Designing a minibinder against the mRNA interferase HigB

Target, bacterial HigB: MKVHLIKKQSIEDYVVKNARARASFEIWLSILKRADWNEPSEIVSTFNKADIIGKGTNRVVFNIAGNNYRMICKYHFGATRVHLFIQWIGTHAEYTKLCNEGKQFDINNY

Starting binder, 64 residues: PLKISEENLEEIKEDVDKIFDFGADFGVSRRKVDRAVEKVRKEADSPNEFLNLLFEEVEILIAQ

Co-folded model of the target and the binder:
């Protein structure tokens, strides 16, 4: 199934404020556009450093530009499409802070 | 009065259409999503918040 990303504007908003990230997010977007997923494990097959975080939250964390940025998305495998919703974008250090507070499972401010 | 205008909706139409597609993939009718749009237009303070709230509303509809 093809992937519908909701909302690409969240990436644009981030890269305007963090210009060094733009090229890496564009690479990530081009890979995502070509993805064809039928189950959650295929997310990690496409993005080997992605981390499907547990507790039944349907969340995956992508590494962007190696160890520089993290993006939390929520995924839903629908009848015709994978629906991927951006929940949060930040630096690796900001992601570590979220994890220390347990917020990676429910933050949704993008 | 509506906090999210028709002009705002047109600006984010691509993402709104994807949320309709999300609902449809899980058996939520367009009519139910239309009602969620009108509800959230009254609650959201920005187009970005509108999309976040609409997505959450459709998730609730899917769970019913």
């Amino acid at each position: 199934m093809k992937v519908h990303l909701i909302k690409k504007q969240s990436i644009e908003d981030y890269v305007v404020k963090n210009a060094r990230a733009r090229a890496s997010f564009e690479i990530w977007l081009s890979i995502l556009k070509r993805a064809d997923w039928n189950e959650p494990s295929e997310i990690v097959s496409t993005f080997n450093k992605a981390d499907i975080i547990g507790k039944g939250t349907n969340r995956v964390v992508f590494n962007i530009a190696g160890n520089n940025y993290r993006m939390i998305c929520k995924y839903h495998f629908g009848a015709t499409r994978v629906h991927l919703f951006i929940q949060w974008i930040g630096t690796h250090a900001e992601y570590t802070k979220l994890c220390n507070e347990g917020k990676q499972f429910d933050i949704n401010n993008y | 009065p509506l906090k999210i205008s028709e002009e705002n909706l047109e600006e984010i139409k691509e993402d709104v259409d994807k949320i309709f597609d999300f609902g449809a993939d899980f058996g939520v009718s367009r009519r139910k999503v239309d009602r969620a749009v009108e509800k959230v237009r009254k609650e959201a303070d920005s187009p970005n918040e509108f999309l976040n709230l609409l997505f959450e509303e459709v998730e609730i509809l899917i769970a019913q």

The binder meets HigB with helices 1 and 3. The site comprises the target's L5 to K8 stretch, a strand surface carrying K74, H76, F77, H83 and F85, the G78 to R81 loop, and N108 and Y110 at the chain's end. All structures and outcomes here are computed by a prediction model, and none is measured.

1. Q: What do F22M and D25H do together? In helix 1, F22 rests on target H76 and H83, while D25 hydrogen-bonds to the target's A79, T80, R81 and H83.
A: The pair is predicted to be strongly deleterious. The model finds no reliable placement for the binder, and either replacement could be responsible.

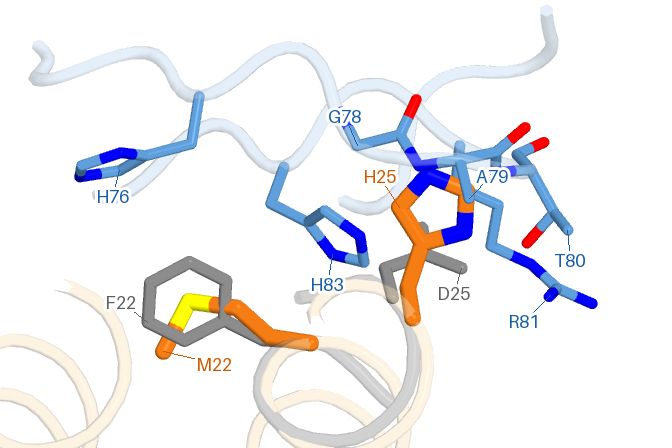
F22M and D25H beside target H76, H83 and G78 to R81, with old side chains gray, new ones orange and target residues blue. Only one of the repeated predictions is pictured each time, with dashes for its possible hydrogen bonds; the discussion ignores those that don't recur across predictions.

2. Q: How do F55Q and E59R fare in helix 3? F55 leans on target F85, and E59 forms a salt bridge with target K74 and a hydrogen bond with target H76.
A: The design ranks worse than the start. Q55 still touches target F85, but R59 has no lasting partner, and the binder's D15 and E56 lose contacts too. Arginine may be repelled by target K74, though its effect is not isolated.

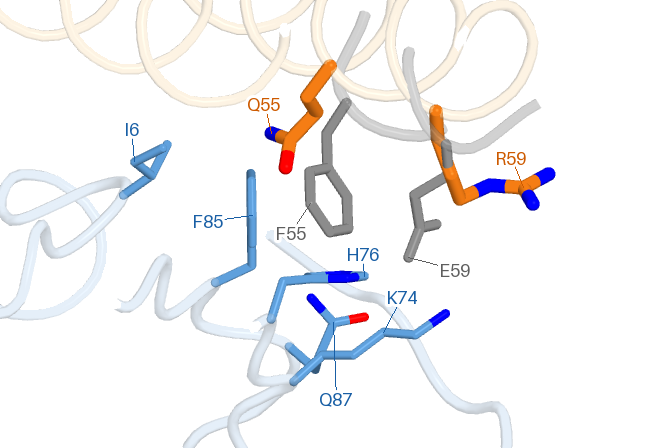
F55Q and E59R with target K74, H76 and F85.

3. Q: What about D15L, where helix 1 lies against target K7?
A: The predicted effect is strongly negative, leaving the binding pose uncertain. Leucine is similar in size to aspartate but lacks the charge and polarity that probably suit a neighboring lysine.

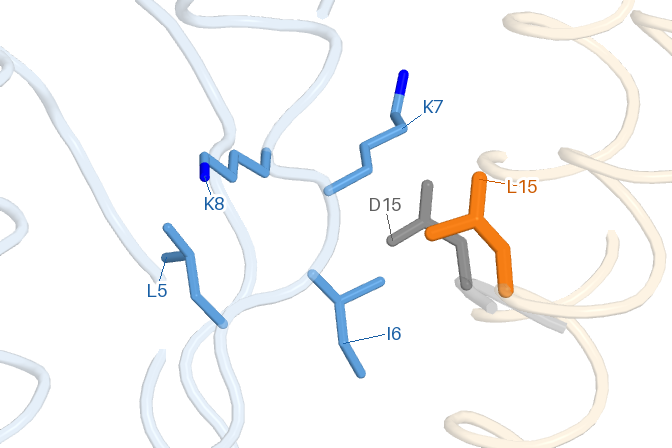
D15L with target L5 to K8.

4. Q: What happens with N48Y and E59W? N48 hydrogen-bonds to target K7, and E59 engages target K74 and H76.
A: The modelled interface deteriorates sharply, and no dependable pose emerges. Added bulk or the missing salt bridge could each be the cause.

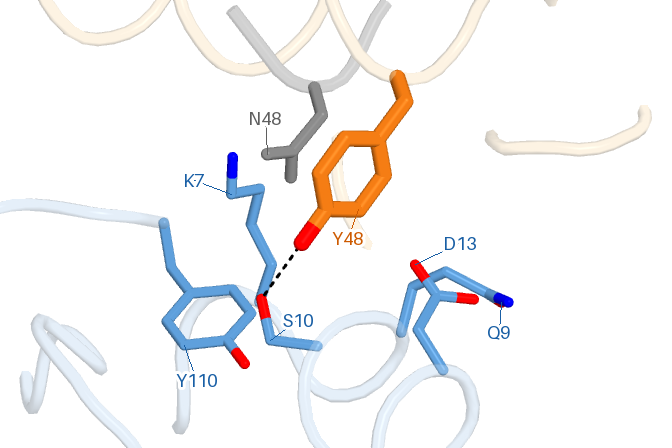
N48Y with target K7, Q9 and Y110.

5. Q: What do P1N, at the binder's tip, and L54F, in helix 3, change? Neither original residue steadily touches HigB.
A: The pair is computed to be favorable, and both replacements are carried forward. The new residues also stay off the target, but binder D25 gains a hydrogen bond to the backbone of target A79. The benefit may come indirectly, through the binder's own packing.

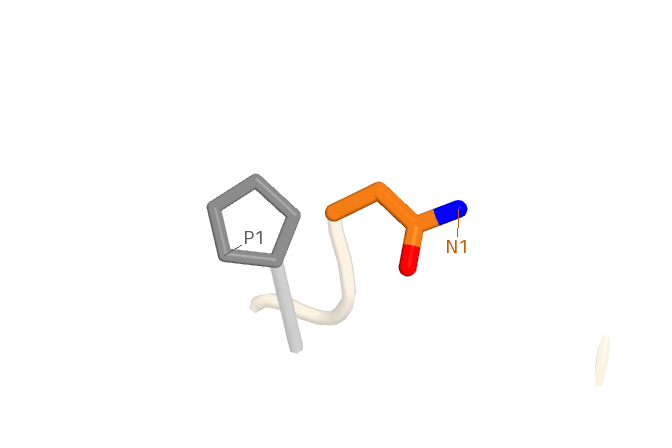
P1N, with no target residue close enough to draw.

6. Q: How does N52D compare with the best design so far? This helix 3 asparagine hydrogen-bonds to target K7 and the backbone of target Y110.
A: It ranks worse. D52 makes a salt bridge with target K7, and binder N48 adds a backbone hydrogen bond to that lysine, but the bond to target Y110 disappears. An amide can donate hydrogen bonds as well as accept them, which may matter more here than charge.

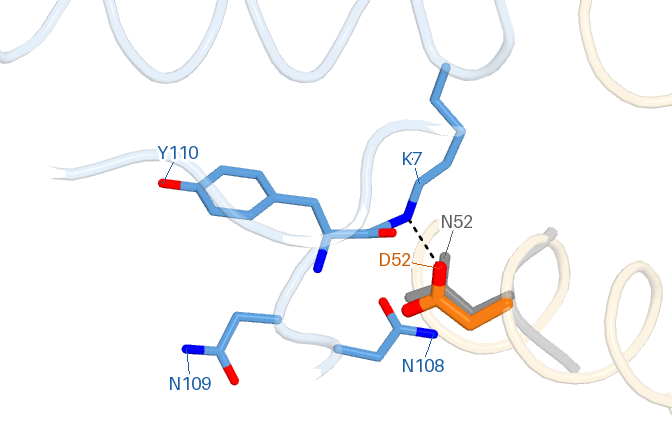
N52D with target K7, N108 and Y110.

7. Q: What follows from D21N and L51F? D21 in helix 1 grazes target H4 and H83, while L51 in helix 3 sits against target K7.
A: The design is computed to be highly unfavorable and cannot be placed with confidence. Phenylalanine might crowd the lysine, but D21N may also contribute.

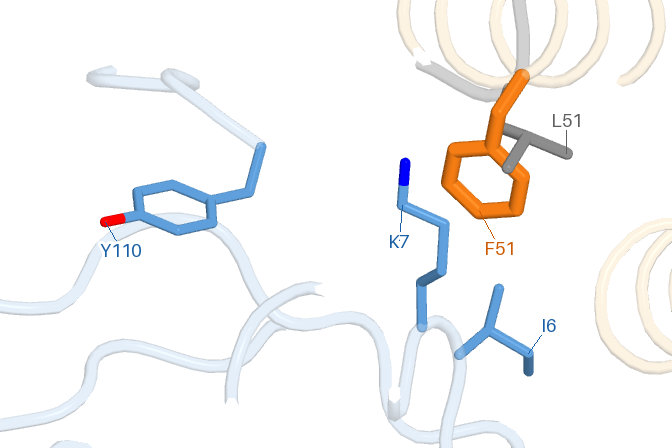
L51F with target I6, K7 and Y110.

8. Q: What about G23A, at a helix 1 position without steady target contact?
A: The modelled interface improves, and A23 is kept. It has no steady contact either, although binder N52 gains a hydrogen bond to the backbone of target N108. Alanine favors helices more than glycine does, so it probably steadies the segment carrying the binder's F22, D25 and F26.

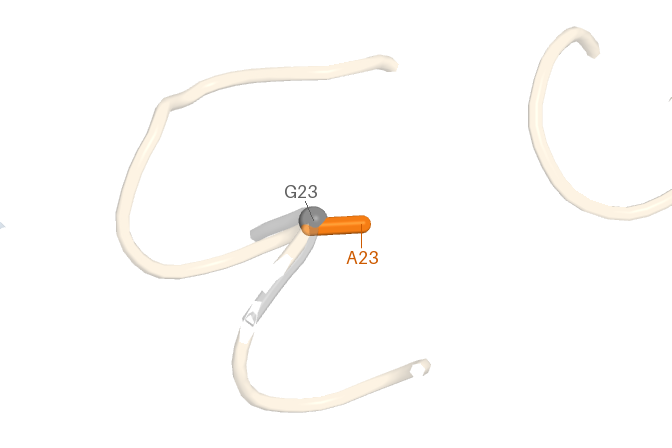
G23A, with no target residue within drawing range.

9. Q: How do L51E and F55I fare? L51 touches target K7, and F55 now spans target K74, H76 and F85.
A: The design ranks far worse. E51 still meets target K7, but I55 keeps only target F85, and the binder's D25, N52 and E56 lose hydrogen bonds. Isoleucine may be too small to stand in for the ring, though E51 could share the blame.

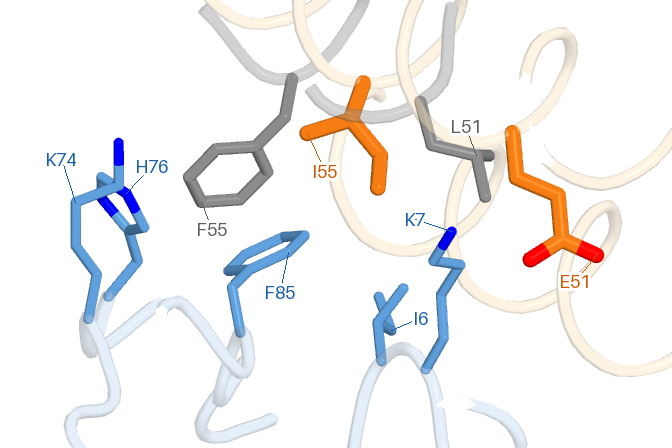
L51E and F55I with target K7, K74, H76 and F85.

10. Q: What do D34E in helix 2 and I60R in helix 3 do? Neither position has a lasting partner on HigB.
A: They are predicted to be beneficial and join the best design so far. Both new residues remain off the interface, so the contacts do not explain the gain.

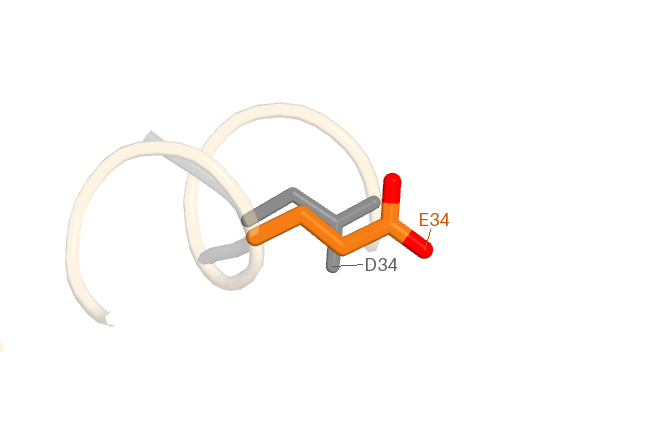
D34E, with no target residue near enough to show.

11. Q: What happens with F22I and D25E? F22 lies on target H76 and H83, and D25 nestles into the target's G78 to R81 loop.
A: The predicted effect is strongly negative, with no trustworthy pose. Glutamate keeps the charge but may be too long for the loop, while isoleucine gives up the aromatic ring.

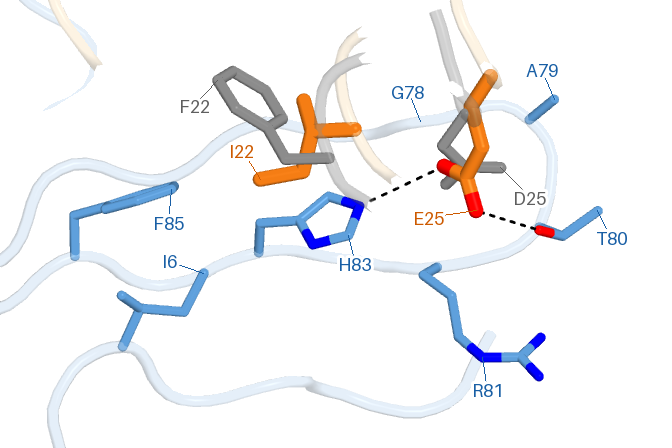
F22I and D25E with target G78 to R81, H83 and F85.

12. Q: What about K18W with D25Y? K18 in helix 1 touches target I6 and hydrogen-bonds to the backbone of target L5, while D25 holds the target loop.
A: The modelled interface deteriorates badly, and the binder's position becomes uncertain. Large aromatics plausibly cannot reproduce these hydrogen bonds, but the two effects cannot be separated.

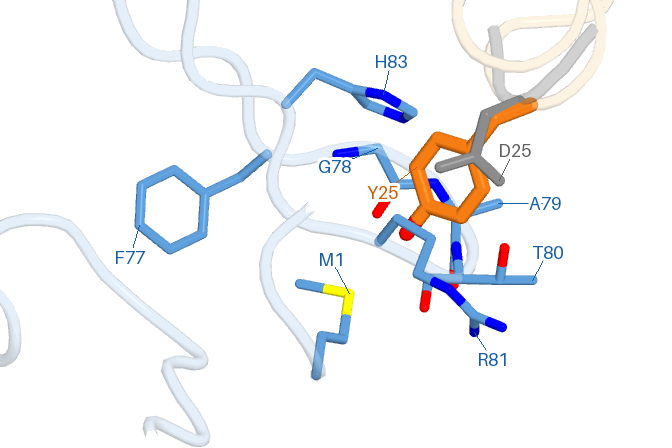
D25Y with target F77 to R81 and H83.

13. Q: How do D15N and D25N fare? D15 rests on target K7 and now bonds to its backbone, and D25 bonds to the target loop and H83.
A: The pair is predicted to be strongly deleterious, without a reliable pose. Asparagine nearly preserves aspartate's shape, suggesting that the carboxylate matters at one or both positions.

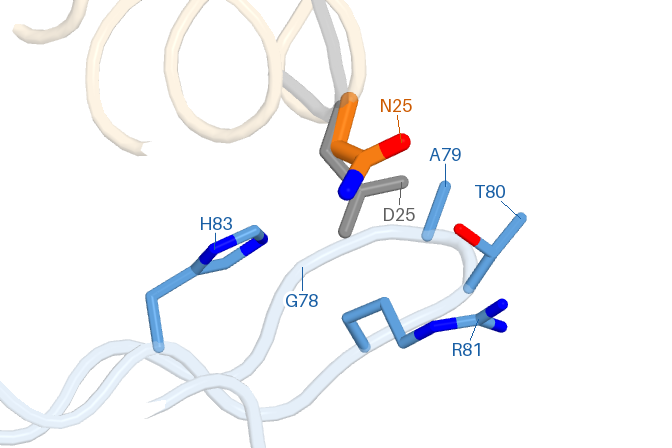
D25N with target G78 to R81 and H83.

14. Q: What does D15W do on its own, replacing the aspartate beside target K7?
A: It ranks far worse. W15 spreads over target K7, K8 and Q9, but the backbone hydrogen bond is gone, and the binder's I19 and F55 lose touch with target I6. As with D15L, a hydrophobic side chain seems a poor substitute for aspartate, even when it reaches further.

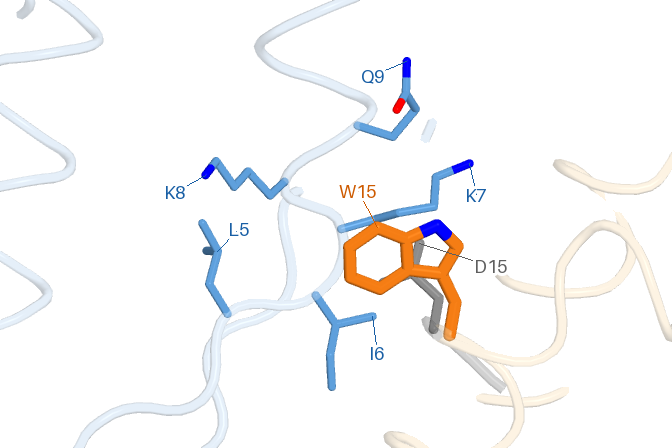
D15W with target L5 to Q9.

15. Q: What comes of N48H, at a helix 3 residue that hydrogen-bonds to target K7?
A: It is predicted to be neutral, so N48 stays. Histidine keeps the bond and adds packing against target K7 and Y110, while binder D15 loses its packing on that lysine. The gain and loss may cancel.

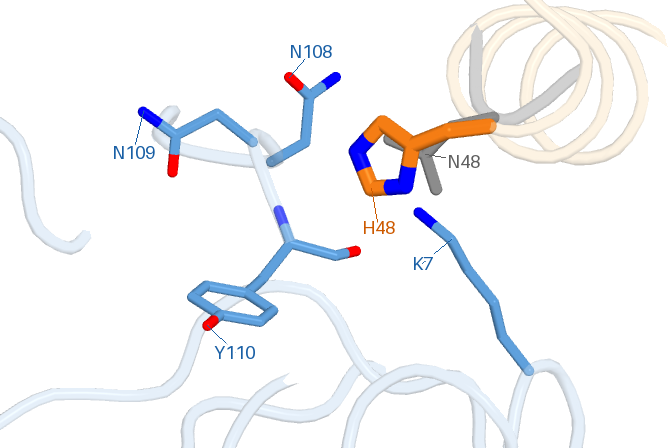
N48H with target K7, N108 and Y110.

16. Q: What do D21E and D25T change? D21 only brushes target H83, whereas D25 fits closely against the target loop.
A: The design is computed to be highly unfavorable, and its pose is unresolved. Losing the hydrogen bonds of D25 is the likelier cause, although D21E is not tested alone.

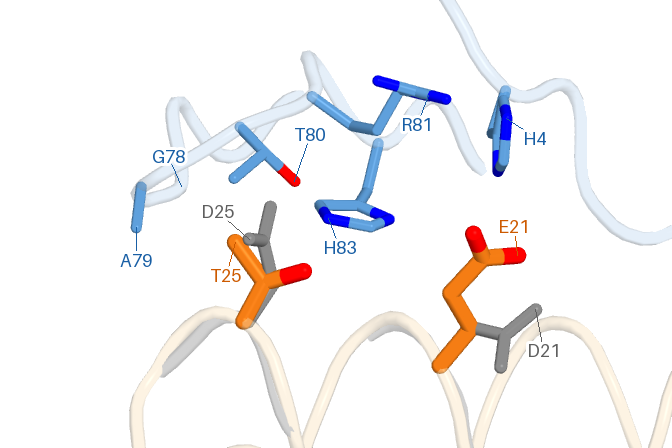
D21E and D25T with target H4, G78 to R81 and H83.

17. Q: What happens when N1P and A23G restore two starting residues? Neither N1 nor A23 steadily contacts HigB.
A: The design ranks far worse than the best design so far, so N1 and A23 stay. The restored residues make no steady contact either. This fits the idea that A23 supports helix 1, though position 1 may also count.

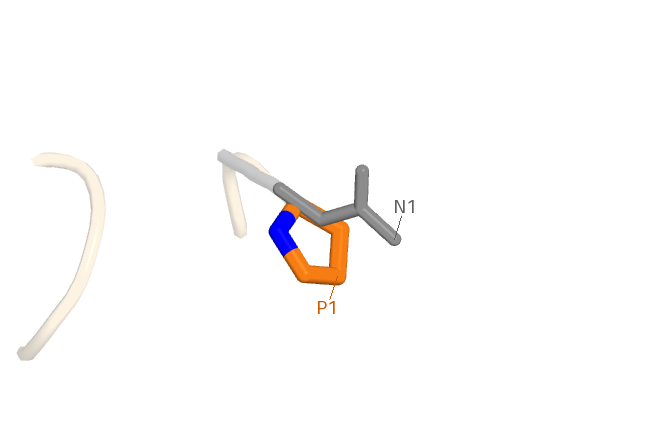
N1P, with no target residue close enough to draw.

The best design overall is design 10, which carries P1N, G23A, D34E, L54F and I60R. It ranks far better than the start and has a confidently predicted interface.

Final sequence: NLKISEENLEEIKEDVDKIFDFAADFGVSRRKVERAVEKVRKEADSPNEFLNLFFEEVERLIAQ

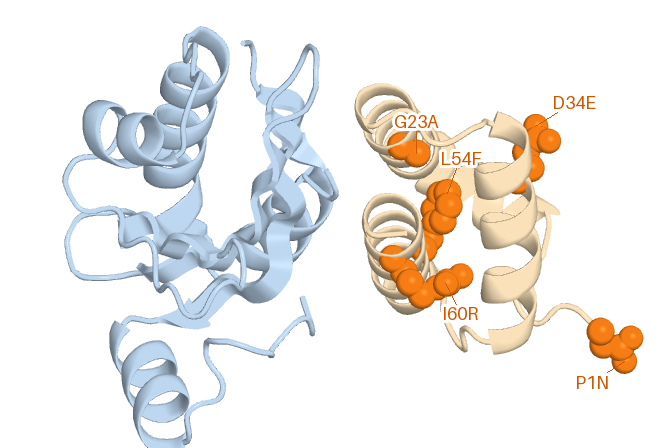
The final complex, with HigB pale blue, the binder pale orange and the side chains that differ from the start as orange spheres.

On helix 1, the predictions favor aspartate at 15, beside target K7, and at 25, against the target's G78 to R81 loop. Every design that replaces D25 ranks far worse, although each carries a second replacement. Binder K18 bonds to the target's backbone and joins I19 on target I6, while the aromatic F22 and F26 cover the area around target H76.

On helix 3, they favor leucine at 51 and neutral hydrogen-bonding residues around target K7: asparagine or histidine at 48, and asparagine at 52. Aromatic F55 covers the target's strands, E56 bonds to target N108, and acidic E59 pairs with target K74. The evidence for L51, F55 and E59 comes from paired replacements, and that for I19, F26 and E56 from contacts alone.

The predictions argue against hydrophobic residues at 15, aspartate at 52, and trading polar contacts for large aromatics. All the computed gains come from positions off the interface, with alanine at 23 the only one isolated. What they favor is keeping the contact residues and refining the helices that present them.